What does an antibody do with a methionine that sits on a helix among charged neighbors? It is an oily side chain in salty company, and a binder that lands here has to satisfy both. The target is an EthD domain-containing protein from Bacillales, and the binder is an antibody Fv with one heavy and one light variable domain. Every structure below, and every gain, loss or lack of change, is a computed estimate; nothing has been measured.

The target sequence: MAKFIVLYEEPNDKDGFEKHYMDVHIPLVNELPDIKRTSLDRVVNADNAKSAFYLHVEIEYEDLATLNASLSSPAGQKVKEDAVNLAPFLQAPPQILITD

The starting antibody, heavy then light: VH: QVQLQESGPGLVKPSETLSLTCAVSGYSISSGYLWGWIRQPPGKGLEWIGSIYYTGSAYYNPSLKSRVTISVDTSKNQFSLKLSSVTAADTAVYYCAGAEVLGQSKINWGQGTLVTVSS VL: QSVLTQPPSVSAAPGQKVTISCSGSSSNIGKRGVSWYQQLPGTAPKLLIYDNDDRASGIPDRFSGSKSGTSATLGITGLQTGDEADYYCGTSEKGTPGVFGGGTKLEIK

Backbone model:
Amino acid sequence: MAKFIVLYEEPNDKDGFEKHYMDVHIPLVNELPDIKRTSLDRVVNADNAKSAFYLHVEIEYEDLATLNASLSSPAGQKVKEDAVNLAPFLQAPPQILITD
Amino acid sequence: QVQLQESGPGLVKPSETLSLTCAVSGYSISSGYLWGWIRQPPGKGLEWIGSIYYTGSAYYNPSLKSRVTISVDTSKNQFSLKLSSVTAADTAVYYCAGAEVLGQSKINWGQGTLVTVSS
Amino acid sequence: QSVLTQPPSVSAAPGQKVTISCSGSSSNIGKRGVSWYQQLPGTAPKLLIYDNDDRASGIPDRFSGSKSGTSATLGITGLQTGDEADYYCGTSEKGTPGVFGGGTKLEIK
Repeated sequence: MAKFIVLYEEPNDKDGFEKHYMDVHIPLVNELPDIKRTSLDRVVNADNAKSAFYLHVEIEYEDLATLNASLSSPAGQKVKEDAVNLAPFLQAPPQILITD
Repeated sequence: QVQLQESGPGLVKPSETLSLTCAVSGYSISSGYLWGWIRQPPGKGLEWIGSIYYTGSAYYNPSLKSRVTISVDTSKNQFSLKLSSVTAADTAVYYCAGAEVLGQSKINWGQGTLVTVSS
Repeated sequence: QSVLTQPPSVSAAPGQKVTISCSGSSSNIGKRGVSWYQQLPGTAPKLLIYDNDDRASGIPDRFSGSKSGTSATLGITGLQTGDEADYYCGTSEKGTPGVFGGGTKLEIK
């Protein structure tokens, strides 16, 4: 199984981030093809972290090839494009991990 | 873990407004869930009425959307249903529900409350 | 009427196996996770399976789920009289987060 993991640091505008994220970004993520499982978790503590993390999102796929195909799809492009609309609310770009 | 409890009148007169509240406990209403209402007429299947993010953005079943309003009150950790202009066809068990905002395949159900529309 | 299609009923003897089908479309089952619910008479639906094939906590492994293309299947082995219930599949679709099948009545004969 392969995972696409997104870590958001504390937004500089929490209310703006939350509204856009829930109303616009989440619906776009839910259109990604071939998702096996998802999770969205709010960070409550982080030991030895150099950042004030806020939100952890995980999208699981059957394998890395399926993950890459999903992210390269038209739906994947819409998610990537909307990340630009989140930037005004954030202090830093989200950190992205791909695991296999 | 998350617990949902419906409240409201069990009897509503035709042409009036059905009004229900769902109290959410064990979890914050603003914590990554989509909240909603499902109904089941006696002896029939499940019908999704609508849902709401804690941000106030709502989605409604097209067959009902002209008559339905769902609202959230984050200060009370509650969300509500109003269904206007009811008829006998609106008699059903009403469930409040919650699903994680990503995927939305895993529904947590309330106990259900019967609402009868009768003169 | 219902967006997802299920057979109205299935039946089998105790100890046997049944499958319940759920047919949808590319806009729902084809790209969204499928769940299955058991409803005993007079009770709220109980989650059995979510994300196509994951068992909910406390659900025995004789309940299984699968998805292929735009269809999903609930499998029940080792049937017991207590399994007699209505079974619903559910998923989501763009703009419609609550998409259900019409339900299947399981009779144990």

Residues are numbered sequentially along each chain. The methionine is target M22. Its helix also carries E18, K19, Y21 and D23, and I26, P27, V29, N30 and E31 follow in helical segments. Beside them, strands supply R37, T38, L40, R42 and L55. In the starting model, heavy Y53 and V101 pack on M22, heavy Y54 hydrogen-bonds to E18, and heavy S57 hydrogen-bonds to D23. Heavy L102 nestles against I26, V29 and T38. The light chain handles charge: K31 and R32 pair with E31, and D54 pairs with R37. This is the first parent sequence, and each mutant is compared with the parent of its moment.

Begin in the third heavy-chain loop, CDR-H3. What happens if its glycine gains an aromatic, polar ring, heavy G103->H? Predicted binding is strongly reduced, and the parent sequence stays. In the parent, the backbone of G103 hydrogen-bonds to target N30. For H103 the model settles on no reliable arrangement, so the new contacts cannot be read. A plausible inference is that the site has little room for a larger side chain.

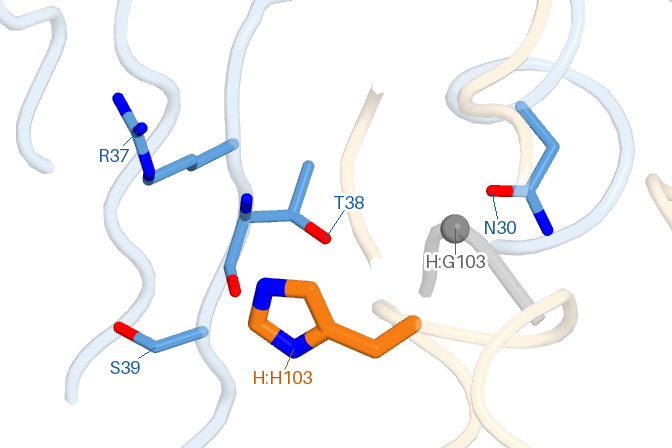
Heavy G103->H laid onto the parent's pose, with the old side chain gray, the new one orange, and target residues N30, R37, T38 and S39 blue. Only one of the repeated predictions is pictured each time, with dashes for its possible hydrogen bonds; a bond that most other predictions lack is treated as absent in the text.

Now move to CDR-H1, at the edge of the site. Does it matter if a small serine loses its side chain altogether, heavy S30->G? Predicted binding is reduced, so S30 is kept. The serine makes only slight contact with target R42, and G30 has no dependable modelled position. The contacts do not account for the loss.

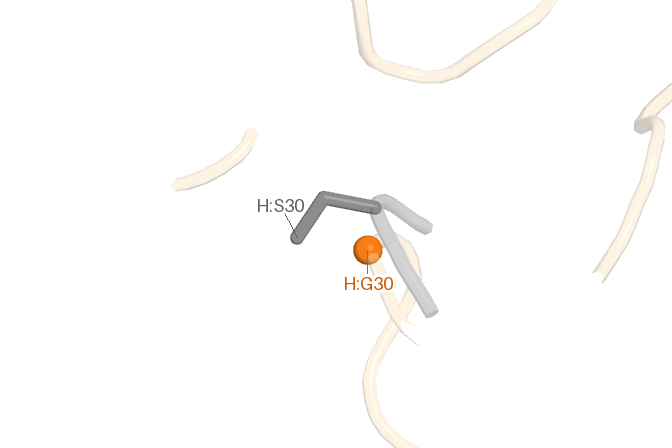
Heavy S30->G, with no target residue close enough to be drawn.

Return to the glycine. If histidine's ring is the difficulty, might a flexible, uncharged chain do better, heavy G103->Q? Predicted binding is again strongly reduced, and the parent is unchanged. The same backbone hydrogen bond to N30 is at stake, and again the mutant's placement is too uncertain to interpret. Glutamine and histidine share little beyond polarity and being much larger than glycine, which fits the idea that size is the problem here.

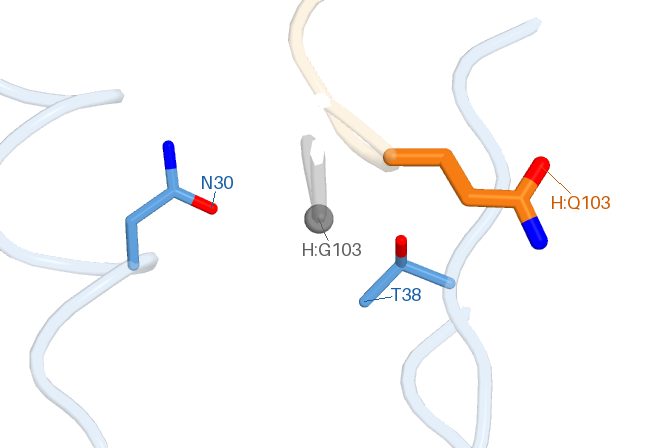
Heavy G103->Q laid onto the parent's pose, with target residues N30 and T38 drawn.

Cross to the light chain. Can a short, neutral side chain stand in for a long, positive one in CDR-L1, light R32->S? Predicted binding is strongly reduced, and R32 remains. The arginine side chain hydrogen-bonds to the backbone of N30, packs on N30 and forms a salt bridge with E31. The model offers no trustworthy pose for S32, but serine has neither the charge nor the reach of arginine, which probably contributes to the loss.

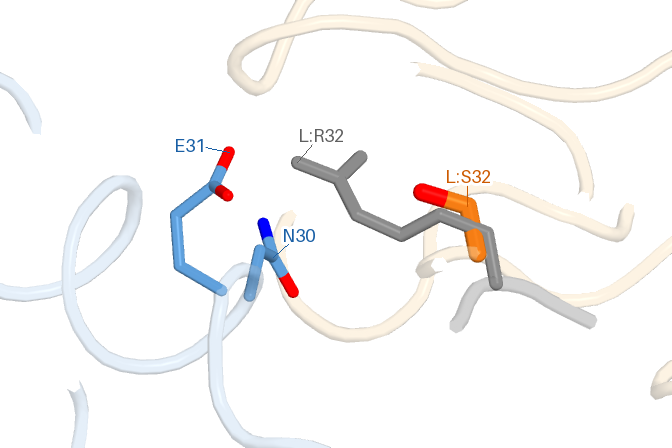
Light R32->S near target residues N30 and E31.

Next come two edits together in CDR-H1. What do two tyrosines bring in place of a glycine and a leucine, heavy G32->Y with heavy L34->Y? Predicted binding is improved, and the pair becomes the new parent sequence. G32 only grazes L40 and R42, while L34 has no steady target contact. Y32 now hydrogen-bonds to E18 and R42 and packs on E18, Y21, M22, L40, R42 and L55; Y34 packs on M22. Nearby, heavy Y53 gains hydrogen bonds to E18 and R42, while heavy Y54 gives up its bond to E18. Tyrosine suits mixed ground, being both aromatic and polar, but this mutant cannot say how the gain divides between the two edits.

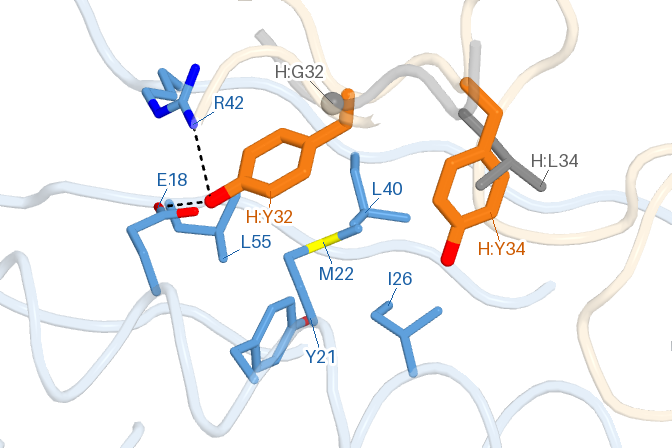
Heavy G32->Y and L34->Y among target residues E18, Y21, M22, I26, L40, R42 and L55.

If the target shows a negative charge at E31, must every nearby lysine stay? Try CDR-L3, light K94->A. Predicted binding is essentially unchanged, and the edit is not carried forward. In this parent K94 makes only a glancing contact with E31, and A94 makes none that lasts. Light K31 and R32 also lie near E31, so this lysine's charge may be largely redundant.

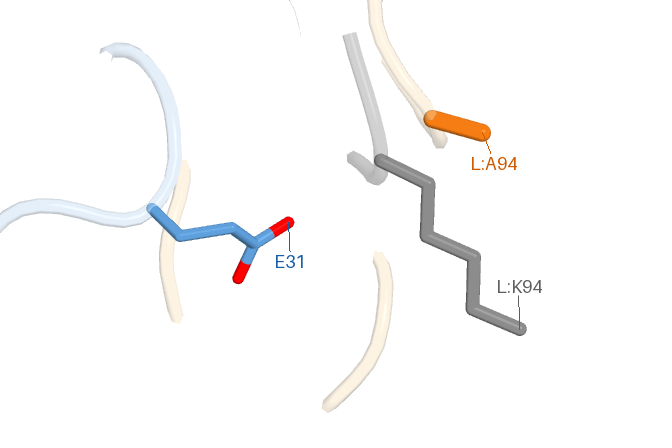
Light K94->A beside target residue E31.

What about taking a large side chain away, heavy Y59->G in CDR-H2? Predicted binding is improved, and G59 joins the parent sequence. Y59 merely skims M22 and D23, and G59 has no steady contact at all. So the tyrosine seems to contribute little here, but the contacts do not show why losing it should help.

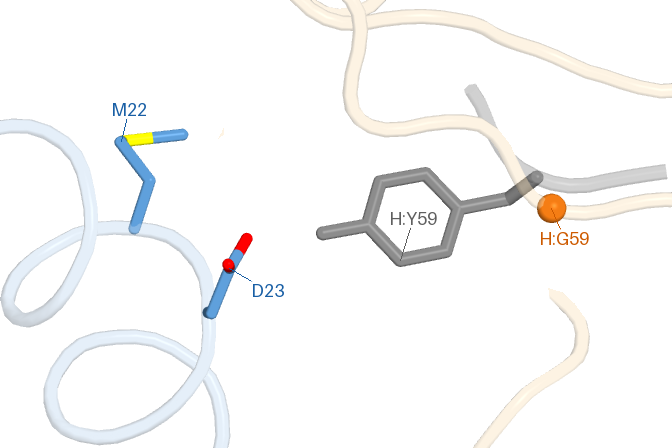
Heavy Y59->G near target residues M22 and D23.

Stay in CDR-H2 for a harder question. Heavy Y53 packs on M22 and hydrogen-bonds to both E18 and R42. Would you give that up for a proline, heavy Y53->P? Predicted binding is greatly improved, and P53 enters the parent sequence. The proline keeps the packing on M22 and loses both hydrogen bonds, yet its neighbors take up the polar work: heavy Y32 is credited with a hydrogen bond to R42, and heavy Y54 now packs on E18 and hydrogen-bonds to it. Heavy Y34 loses its packing on M22. A compact nonpolar residue plausibly suits the methionine while the tyrosines serve the charged residues, though this hardly explains the size of the gain.

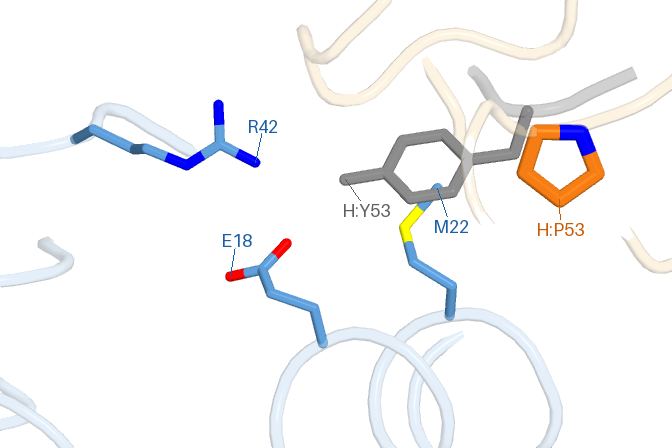
Heavy Y53->P with target residues E18, M22 and R42.

Position 30 comes round again, now in the improved parent. Could a negative charge there exploit the positive R42, heavy S30->E? Predicted binding is unchanged, and serine stays. The backbone of residue 30 hydrogen-bonds to R42 both before and after, and the glutamate side chain adds no steady contact. Since the backbone makes the bond, it is no surprise that changing the side chain matters little.

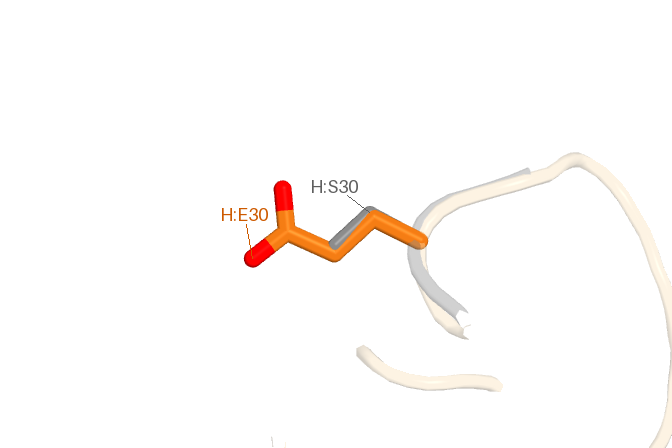
Heavy S30->E, with no target residue close enough to be drawn.

Can the tyrosine at 32 become a glutamine while the leucine in CDR-H3 is trimmed, heavy Y32->Q with heavy L102->V? Predicted binding is strongly reduced, and the parent holds. Q32 keeps a hydrogen bond to E18 and packing on M22 and L40, but loses R42, Y21 and L55. V102 still packs on I26, T38 and L40 and touches S39, but no longer reaches V29. Around them, P53 loses M22, S57 loses its hydrogen bond to K19, and Y54 trades its bond to E18 for one to R42. Both edits shrink a side chain, which may weaken the packing, but the pair does not reveal which one costs more.

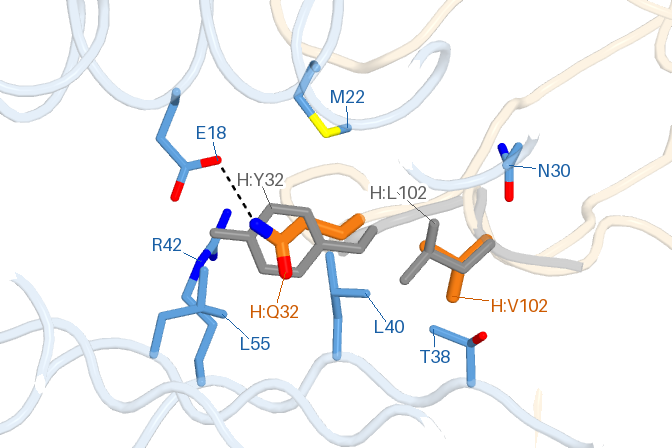
Heavy Y32->Q and L102->V with target residues E18, M22, N30, T38, L40, R42 and L55.

What if the edits add instead, a charge at one site and an aromatic ring at the other, heavy S30->D with heavy L102->F? Predicted binding is reduced, and neither edit is kept. On paper the contacts look sound: D30 keeps the backbone hydrogen bond to R42 and adds a salt bridge with it, while F102 packs on the same I26, V29, T38 and L40 as leucine did. The contacts therefore do not explain the loss, nor can it be assigned to either edit.

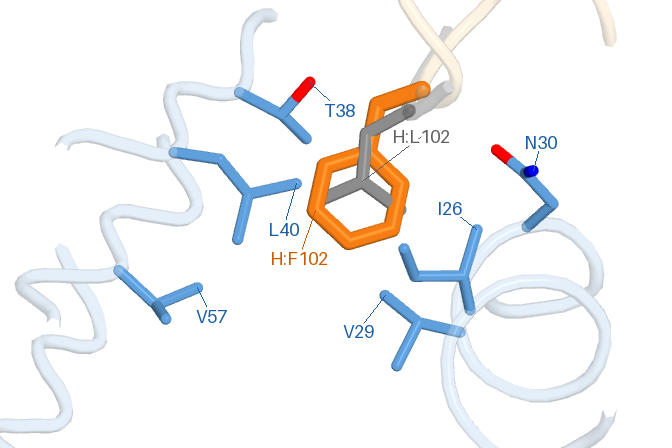
Heavy L102->F among target residues I26, V29, N30, T38, L40 and V57.

Back to E31 and the light chain. Does K31 need its charge, or will an oily chain of similar length serve, light K31->M? Predicted binding is reduced, and lysine stays. K31 forms a salt bridge with E31; M31 still packs on that glutamate but cannot pair with its charge. The lost charge is the likely reason.

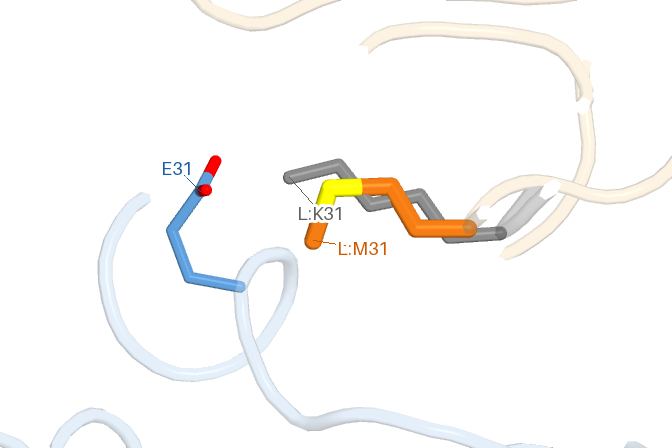
Light K31->M beside target residue E31.

Then is its neighbor equally strict? Take light R32->H. Predicted binding is unchanged, and the parent keeps arginine. R32 hydrogen-bonds to the backbone of N30 and forms a salt bridge with E31, whereas H32 scarcely meets either residue. Serine fails here in the starting antibody, yet histidine is tolerated in this later one. Histidine is larger than serine and can carry some positive charge, which may matter, though the two parents also differ.

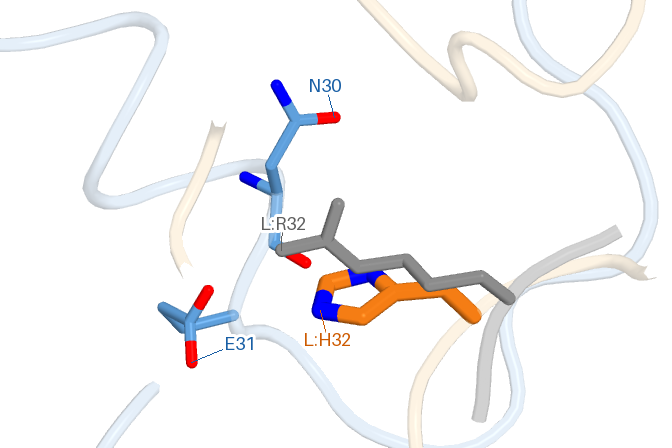
Light R32->H near target residues N30 and E31.

Suppose glutamine returns at heavy 32, this time with a longer acid in CDR-L2, heavy Y32->Q with light D54->E. Predicted binding is reduced, and the parent sequence is kept. Q32 holds its hydrogen bonds to E18 and R42 and its packing on M22 and L40, but loses Y21 and L55. Light E54 keeps the salt bridge with R37 and also packs on it. Heavy T55 lets go of M22. The loss of the aromatic ring is a reasonable suspect, but two edits changed, so the suspicion stays unproven.

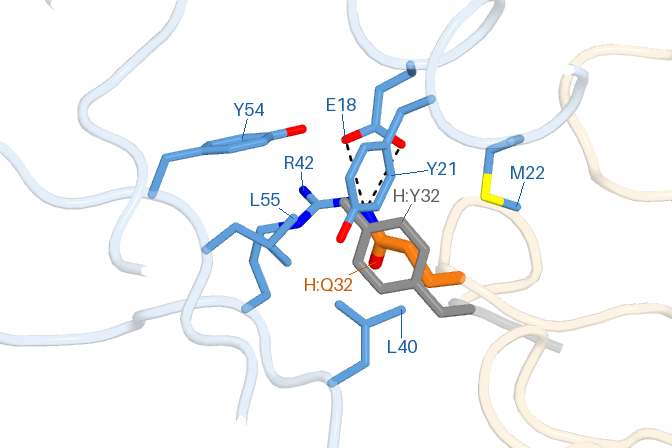
Heavy Y32->Q with target residues E18, Y21, M22, L40, R42, Y54 and L55.

Now the other CDR-H1 tyrosine. What does a negative charge do there, heavy Y34->E? Predicted binding is strongly reduced, and Y34 remains. The tyrosine lies lightly against M22, I26 and P27; E34 has no steady target contact. Heavy S57 gains a backbone hydrogen bond to D23, while T55 loses its packing on K19. A charged side chain is probably a poor match for those three nonpolar residues.

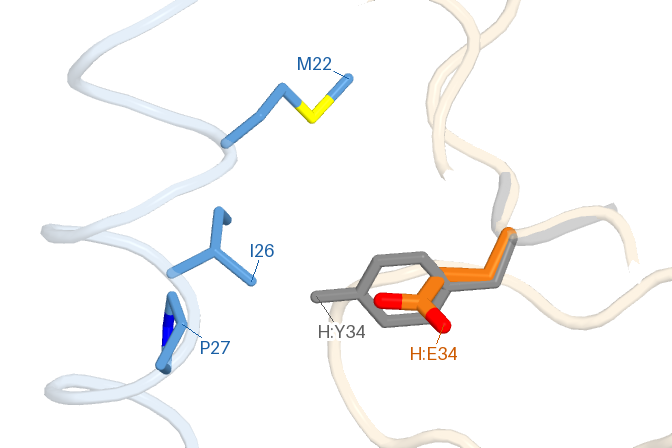
Heavy Y34->E near target residues M22, I26 and P27.

If tyrosines do so much in this loop, would another aromatic help, heavy S31->F? Predicted binding is reduced, so serine is retained. S31 barely meets R42, and F31 finds no lasting partner. Elsewhere Y54 gains a hydrogen bond to R42, and the backbone of T55 gains one to K19. Those additions do not explain the loss; perhaps a large nonpolar ring without a partner is simply a burden.

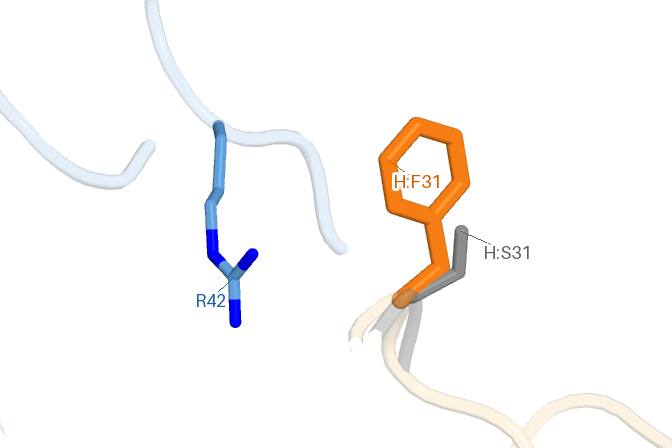
Heavy S31->F near target residue R42.

Finally, what does heavy 32 show when it changes alone, to a small polar residue, heavy Y32->N? Predicted binding is reduced, and tyrosine stays. N32 keeps a hydrogen bond to R42 and packing on M22 and L40, but loses E18, Y21 and L55. Heavy S57 also loses its hydrogen bonds to K19 and D23. Asparagine is polar but small and not aromatic, so it likely cannot cover the same mixed surface.

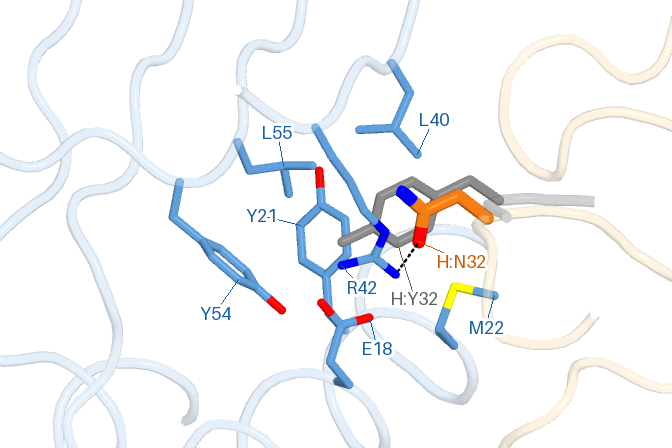
Heavy Y32->N with target residues E18, Y21, M22, L40, R42, Y54 and L55.

So which antibody stands at the end? It is the parent sequence carrying heavy G32->Y, L34->Y, Y53->P and Y59->G, with predicted binding greatly improved over the starting antibody.

The final antibody, heavy then light: VH: QVQLQESGPGLVKPSETLSLTCAVSGYSISSYYYWGWIRQPPGKGLEWIGSIPYTGSAGYNPSLKSRVTISVDTSKNQFSLKLSSVTAADTAVYYCAGAEVLGQSKINWGQGTLVTVSS VL: QSVLTQPPSVSAAPGQKVTISCSGSSSNIGKRGVSWYQQLPGTAPKLLIYDNDDRASGIPDRFSGSKSGTSATLGITGLQTGDEADYYCGTSEKGTPGVFGGGTKLEIK

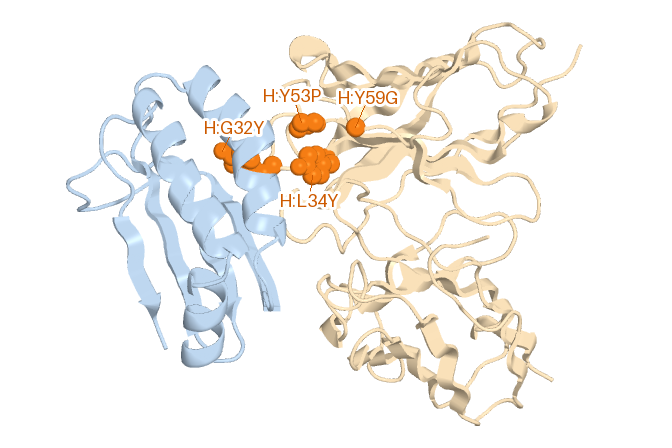
The whole final complex, target pale blue and binder pale orange, with the side chains that differ from the start shown as orange spheres.

What, then, does this target want from a binder? The predictions favor a tyrosine at heavy 32, large, aromatic and polar, spanning E18, Y21, M22, L40, R42 and L55; asparagine alone falls short, and glutamine does no better in either pair. They favor tyrosine over glutamate at heavy 34, beside M22, I26 and P27, though its own share of the original gain is unknown. At heavy 53 they favor compact, nonpolar proline against M22, with Y54 left to meet E18, and at heavy 59 glycine over tyrosine, for reasons the contacts leave open.

In CDR-H3, G103 should stay small, while V101 and L102 supply nonpolar packing; changes at L102 are seen only in pairs, so its strictness is uncertain. On the light chain, K31 should keep its positive charge for E31. R32 tolerates histidine but not, in the starting antibody, serine, and K94 appears dispensable. D54 offers a negative charge to R37, though its length is never tested alone.

What should be avoided? Bulk at heavy 103, a negative charge at heavy 34, and a large nonpolar ring at heavy 31. Heavy 30 calls for more caution: glycine does worse, glutamate changes nothing, and aspartate is seen only alongside another edit. A new contact, even a salt bridge, does not by itself promise better predicted binding.